Minibinder design against a PilZ domain-containing protein from Oricola

Target sequence: MDQRSATRHDARMFIKIRNGTYDQGAMVVDISRTGMGVEMHDTRNMRIGDRVEVHSEKLGFLNGQIRWVRGNRLGILFDMNSNNAAKIAGFFKYYHR

Starting binder: SLADLVEFGKESPNPRVRRAAERAERHPNPRIAERALDALFRASRGGDTDAAVREFLRVLRQQ

Predicted complex (target, then binder):
């Protein structure tokens, strides 16, 4: 099984997620170069396919799309653009610090 | 980190969860407080907030 956490990291990190006019706090559960899993207090207004903004002190500002919702958790796929790529790369350079 | 868990808890729509986060923030042992909030959020996934707060308090009393 290649689902070891080599490409995903546990990150107990508080972030903000904006979905339209809703801005809600979330805890990052895991993160990879392509996306993240997060936990929120309320996912009722979060739909698969919704475009969201992630605001984080460590990651900066990222855009992404909700790929799954399960209970109080959801998965976000990062947009593949040069701004996001640079921010994600910077995060992984400092993550193990 | 404890600080991240506290910030997350303080944004809960449930006043009992918000009060638990404030209590964890004041707790003299940050490792116990962190474990208690982790337990609270894990138990909250079942939707029974009262049970989750009880679990928080149980863990908060541990060494």
């Amino acid at each position: 099984m290649d689902q070891r956490s080599a490409t995903r990291h546990d990150a107990r990190m508080f972030i903000k997620i904006r979905n339209g006019t809703y801005d809600q706090g979330a805890m990052v559960v895991d993160i990879s170069r392509t996306g993240m899993g997060v936990e929120m207090h309320d996912t009722r207004n979060m739909r698969i396919g919704d475009r969201v903004e992630v605001h984080s002190e460590k990651l900066g500002f990222l855009n992404g799309q909700i790929r799954w919702v399960r209970g109080n958790r959801l998965g976000i796929l990062f947009d593949m653009n040069s701004n996001n790529a640079a921010k994600i790369a910077g995060f992984f350079k400092y993550y193990h610090r | 980190s404890l600080a991240d868990l506290v910030e997350f808890g303080k944004e809960s729509p449930n006043p009992r969860v918000r009060r638990a986060a404030e209590r964890a923030e004041r707790h003299p042992n940050p490792r116990i407080a962190e474990r208690a909030l982790d337990a609270l959020f894990r138990a909250s996934r079942g939707g029974d907030t009262d049970a989750a707060v009880r679990e928080f308090l149980r863990v908060l009393r541990q060494q």

All structures were computed, and so was every verdict on whether a mutation helped, hurt or preserved binding; nothing was measured.

Round 1. The mutation p.Asp4Trp made the starting binder far less likely to bind, by the model. Asp4, in the binder's first helix, had lain against target Met13, Phe14 and Met27 and hydrogen-bonded to the Phe14 backbone. The variant could not be placed reliably. Tryptophan cannot accept a hydrogen bond as a carboxylate does, and may also have been too bulky here.

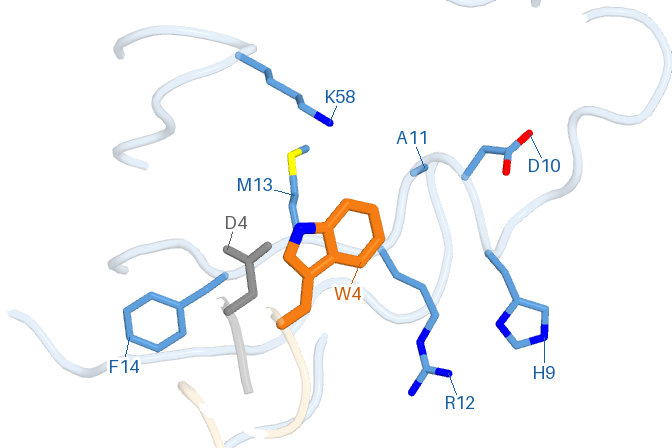
Binder p.Asp4Trp near target Arg12, Met13 and Phe14, with the old side chain gray, the new one orange and target residues blue. Throughout, dashed lines are the polar contacts of just the one model drawn; the text counts only contacts that most of the models share.

Round 2. With p.Phe8Ser, the predicted chance of binding fell steeply. Phe8, one helical turn beyond Asp4, had covered target Phe14, Ala26, Met27, Glu39, Met40 and His41, with a backbone hydrogen bond to His41. No trustworthy complex emerged with serine, which was probably too small and polar to cover this partly hydrophobic patch.

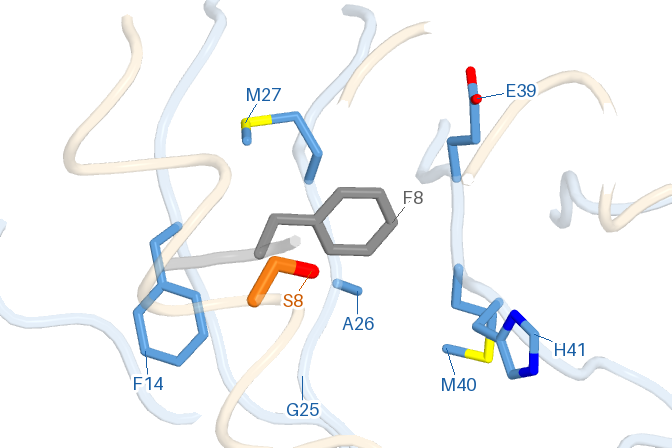
Binder p.Phe8Ser beside target Phe14, Ala26, Met27 and His41.

Round 3. Together, p.Glu7Arg, p.Phe8Trp and p.Arg45Trp gave a design the model rated much less likely to bind. In the parent, Glu7 and Phe8 both touched target Phe14, while Arg45, in the third helix, formed a salt bridge with target Glu39 and rested against the like-charged Arg73. The variant's placement was uncertain, and the loss could not be assigned among the charge reversal and the two bulky rings.

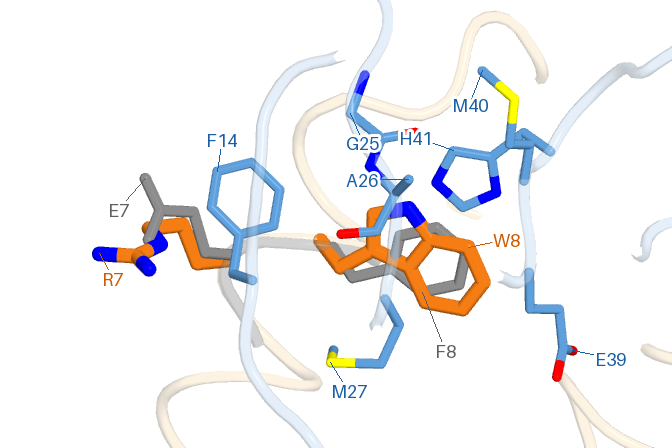
Binder p.Phe8Trp and p.Glu7Arg near target Phe14, Met27 and His41.

Round 4. The binder carrying p.Ser12Arg was far less likely to bind in the model. Ser12, in the loop after the first helix, had sat against target His41. A long, charged side chain may not have fitted that close approach, although no dependable structure was obtained to show it.

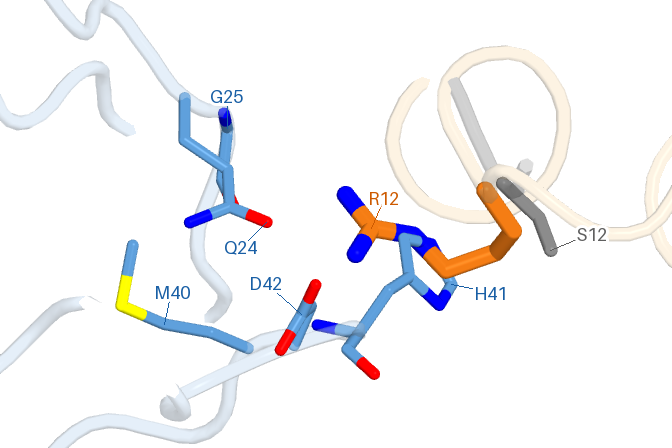
Binder p.Ser12Arg, laid onto the parent's pose, near target Gln24, His41 and Asp42.

Round 5. On its own, p.Phe8Trp left the modelled likelihood of binding about the same. Trp8 kept the packing on target Phe14, Met27 and His41 and the backbone hydrogen bond, but lost touch with Ala26, Glu39 and Met40. Binder Phe41 now met target Met27 and Glu39, perhaps compensating. A larger aromatic was thus tolerated, which suggested that the loss in round 3 involved Arg7, Trp45 or both. The parent was retained.

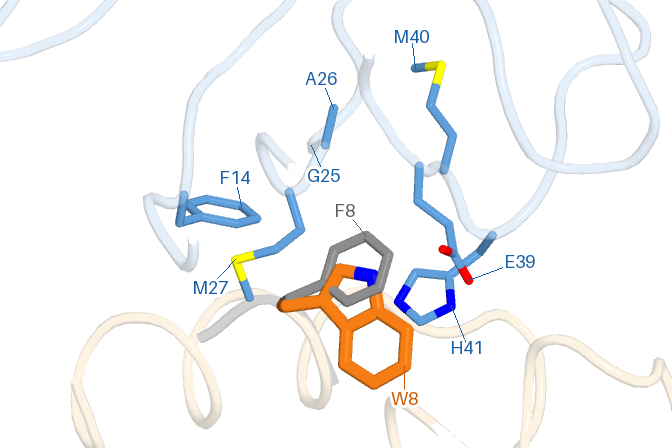
Binder p.Phe8Trp with target Phe14, Met27, Glu39 and His41.

Round 6. The combination of p.Glu7Asp, p.Phe8Val and p.Arg45Asn made binding much less likely, by the model. It shortened two side chains that had rested on target Phe14 and removed the charge that had paired with target Glu39. The model settled on no convincing arrangement. Losing the ring at position 8 was a plausible cause, given round 2, but was not isolated.

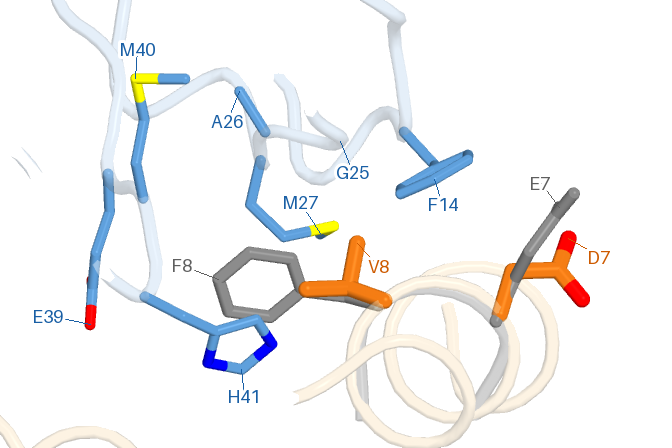
Binder p.Phe8Val and p.Glu7Asp, laid onto the parent's pose, near target Phe14, Met27 and His41.

Round 7. After p.Ser44Asn, the design was predicted to be about as likely to bind as before. Neither serine nor asparagine at this third-helix position made lasting contact with the target, so little effect was to be expected. Binder Arg42 came near the like-charged target Arg12 without evident cost. The mutation was not kept.

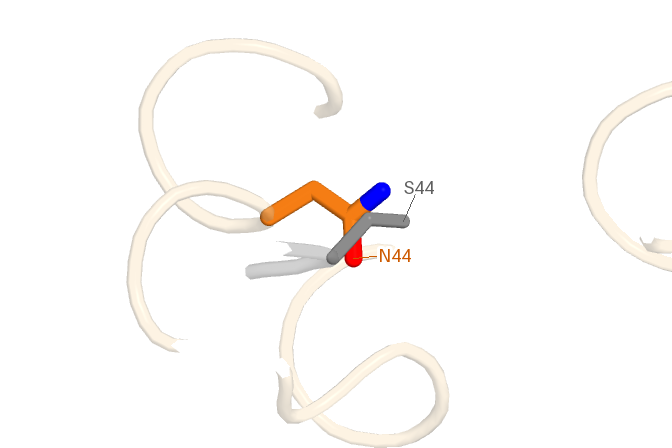
Binder p.Ser44Asn, with no target residue close enough to be drawn.

Round 8. The mutation p.Leu5Tyr made the design more likely to bind, by the model. Leu5, in the first helix, had touched only target Met27. Tyr5 preserved that contact and also reached target Arg12, packing against it and forming a hydrogen bond. A ring with a polar tip suits a site where methionine adjoins arginine, which probably explained the gain, even with binder Arg42 again close to target Arg12. This variant became the parent.

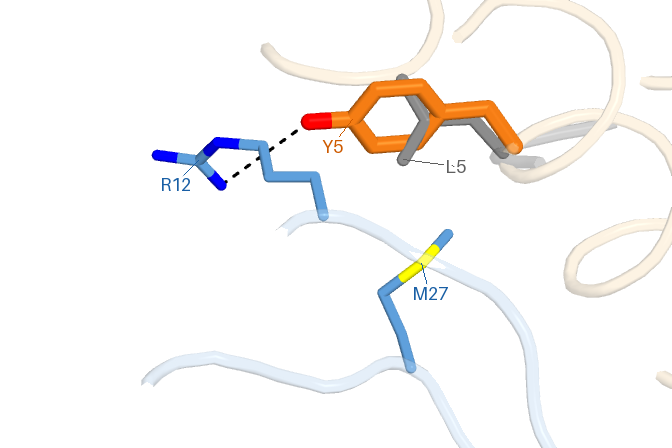
Binder p.Leu5Tyr with target Arg12 and Met27.

Round 9. Combining p.Asp4Gly, p.Tyr5Phe and p.Phe8Gln sharply lowered the computed likelihood of binding. The variant lacked the carboxylate that had bonded to the target's Phe14 backbone, the hydroxyl suited to target Arg12, and the ring over target Phe14 and Met27. Glycine also tends to loosen helices. No reliable complex was predicted, and any of these changes could have contributed.

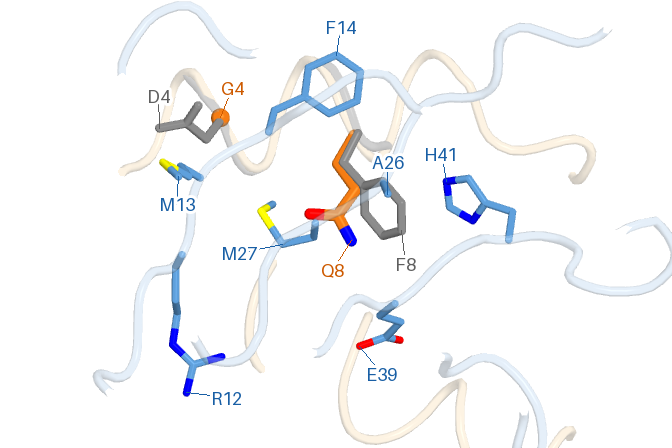
Binder p.Phe8Gln and p.Asp4Gly, laid onto the parent's pose, near target Met13, Phe14, Met27 and His41.

Round 10. With p.Ser1Tyr, p.Phe8Leu and p.Glu11Asp, the model considered binding far less likely. Ser1 had only grazed target Arg12, whereas Glu11, in the first helix, had packed on target Phe14, formed a salt bridge with Lys16 and hydrogen-bonded to the Gly25 backbone. Aspartate may have been too short for those bonds, and leucine lacks the flat face of Phe8. The variant's position was unresolved, and the effects could not be separated.

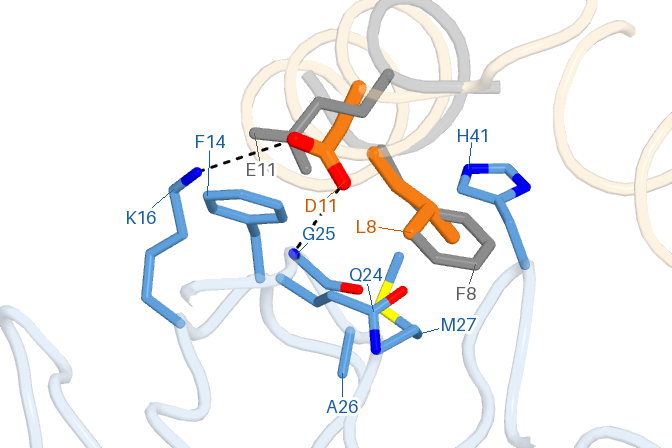
Binder p.Phe8Leu and p.Glu11Asp near target Phe14, Lys16, Gly25 and Met27.

Round 11. The mutations p.Phe8Tyr, p.Gly9Phe and p.Arg42Lys produced a design far more likely to bind, according to the model. Tyr8 held most of the contacts of Phe8, including the backbone hydrogen bond to target His41, though not those with Gly25 and Glu39. Phe9, like the glycine before it, only brushed His41. Lys42 had no persistent target contact, ending the like-charge approach to target Arg12.

Elsewhere, binder Phe41 gained packing on target Arg12, Met27 and Val29, while binder Ser12 stopped packing on His41 and binder Asp38 lost its salt bridge with Arg12. Broader hydrophobic contact and less repulsion may have driven the gain, but no single mutation could be credited. All three were carried into the new parent.

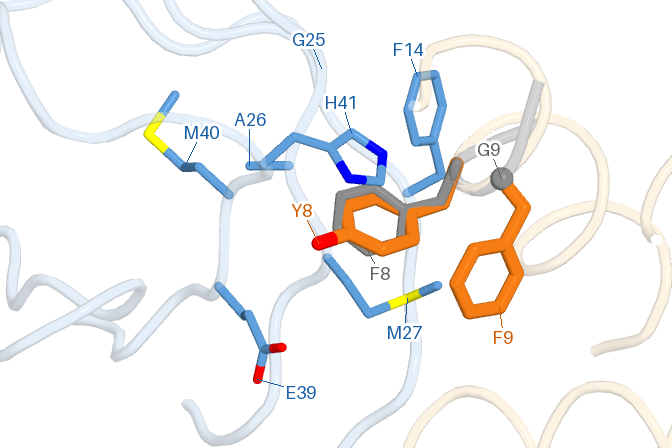
Binder p.Phe8Tyr and p.Gly9Phe near target Phe14, Met27, Met40 and His41.

Round 12. Introducing p.Glu7Gln, p.Phe9Pro and p.Phe41Leu left the design much less likely to bind in the prediction. Glu7 had touched target Phe14, and Phe41, in the third helix, had spanned target Arg12, Met27, Val29 and Glu39. The model found no credible placement. Proline could have disrupted the first helix, and leucine may have covered less of the target, but neither was tested alone.

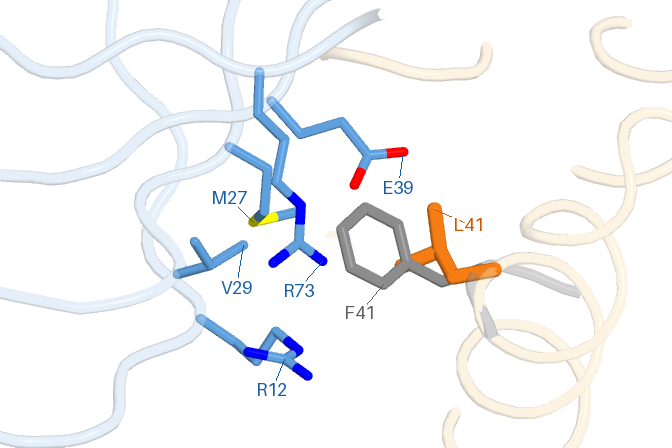
Binder p.Phe41Leu, laid onto the parent's pose, near target Arg12, Met27, Val29 and Glu39.

Round 13. By the model, p.Phe41Glu made binding far less likely. Glu41 formed salt bridges with target Arg12 and Arg73, but gave up the ring's packing and sat near the like-charged target Glu39. Binder Arg45 also stopped packing on Arg73 and approached Arg12, while Tyr8 picked up Glu39. The new ion pairs apparently could not replace nonpolar cover over target Met27 and Val29.

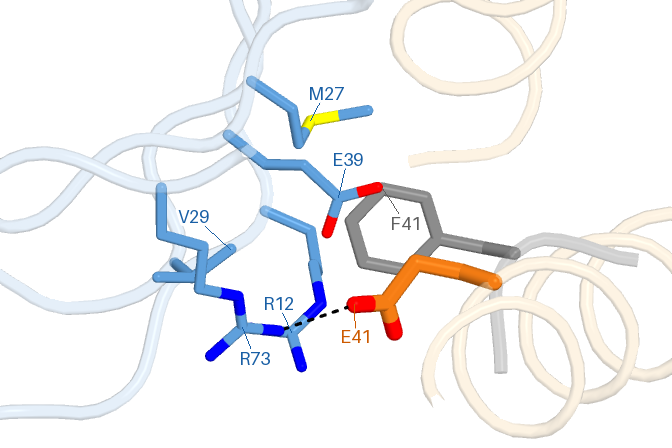
Binder p.Phe41Glu among target Arg12, Met27, Val29, Glu39 and Arg73.

Round 14. The p.Tyr5Gln variant was predicted to be much less likely to bind than the parent. Gln5 still touched target Met27, but lost both the packing and the hydrogen bond with target Arg12. Binder Asp38 regained its salt bridge with Arg12 and Tyr8 touched target Glu39, without making up the difference. As in round 8, tyrosine's reach to Arg12 seemed to matter.

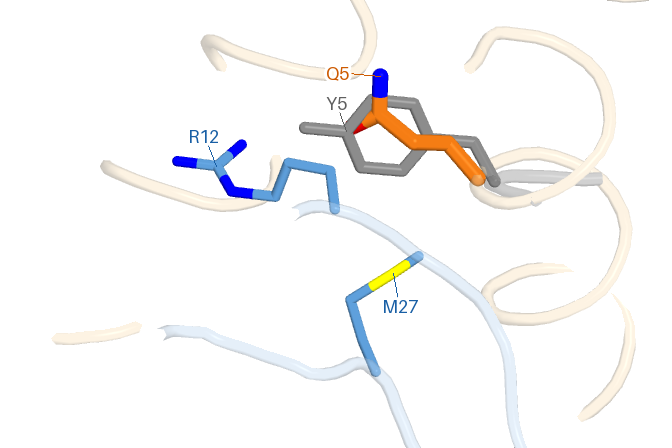
Binder p.Tyr5Gln with target Arg12 and Met27.

Round 15. Following p.Phe9Ile, the modelled chance of binding dropped heavily. Both side chains made only glancing contact with target His41, and the only new contact was between binder Tyr8 and target Glu39, so the contacts did not explain the result. Phe9 may have supported the binder's own fold in a way that the branched isoleucine could not.

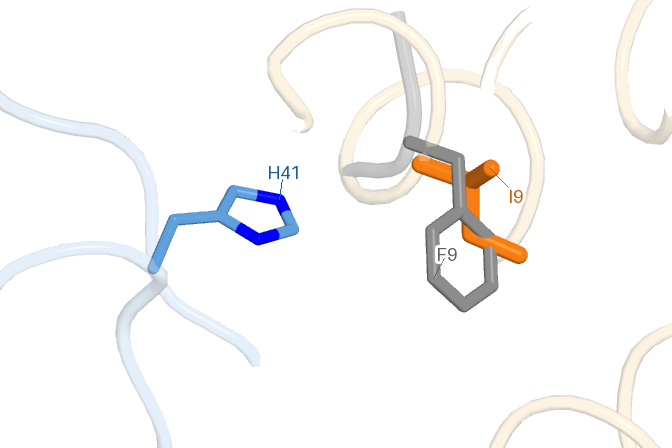
Binder p.Phe9Ile near target His41.

Round 16. With p.Tyr5Asp, p.Tyr8Ser and p.Glu11Met, the design was far less likely to bind, by the model, and it adopted a different pose. Asp5 formed salt bridges with target Arg12 and Lys58 but left Met27. Ser8 gave up the tyrosine's broad patch to touch target Met13 and bond to the Phe14 backbone. Met11 lay on target Phe14, Ile15 and Lys16, without the polar bonds of Glu11. These contacts apparently made a poor substitute for the old ones, though the mutations were not separated.

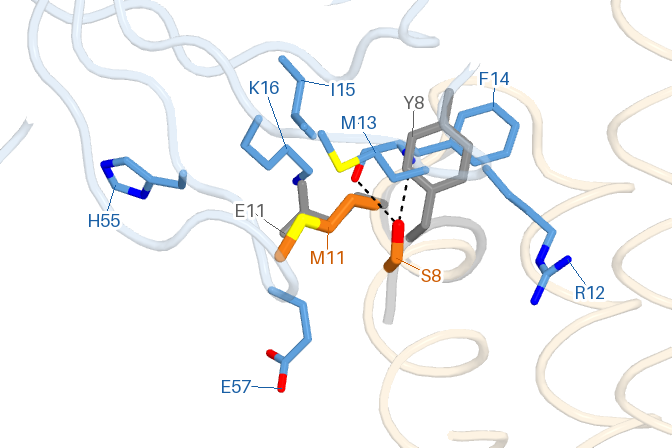
Binder p.Glu11Met and p.Tyr8Ser, with the parent laid onto the new pose, near target Met13, Phe14, Ile15 and Lys16.

The best design was that of round 11, carrying p.Leu5Tyr, p.Phe8Tyr, p.Gly9Phe and p.Arg42Lys. Its interface was confidently predicted, and the model rated it far more likely to bind than the starting binder.

Final binder: SLADYVEYFKESPNPRVRRAAERAERHPNPRIAERALDALFKASRGGDTDAAVREFLRVLRQQ

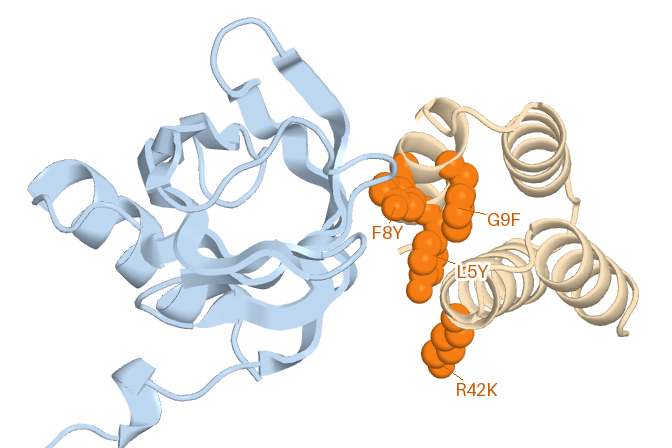
The whole final complex, with the target pale blue, the binder pale orange and side chains that differ from the start as orange spheres.

The predictions favored aromatic side chains gathered around target Met27: binder Tyr5 reaching to Arg12, a ring at position 8 stretching from Phe14 to His41, and Phe41 extending over Val29. Position 8 accommodated phenylalanine, tyrosine or tryptophan, and every variant without a ring there fared far worse. Phenylalanine was also preferred to isoleucine at position 9, despite little target contact.

Around this core, the best model kept binder Asp4 bonded to the target's Phe14 backbone, Glu11 engaging Lys16 and the Gly25 backbone, and the small Ser12 beside His41. Glu7 on target Phe14 and Arg45 on target Arg73 also remained, but these, like Glu11, were never changed alone. The predictions argued against tryptophan at binder position 4, arginine at 12 and glutamine at 5, and against trading the interface's aromatic packing for charge, even when new salt bridges formed.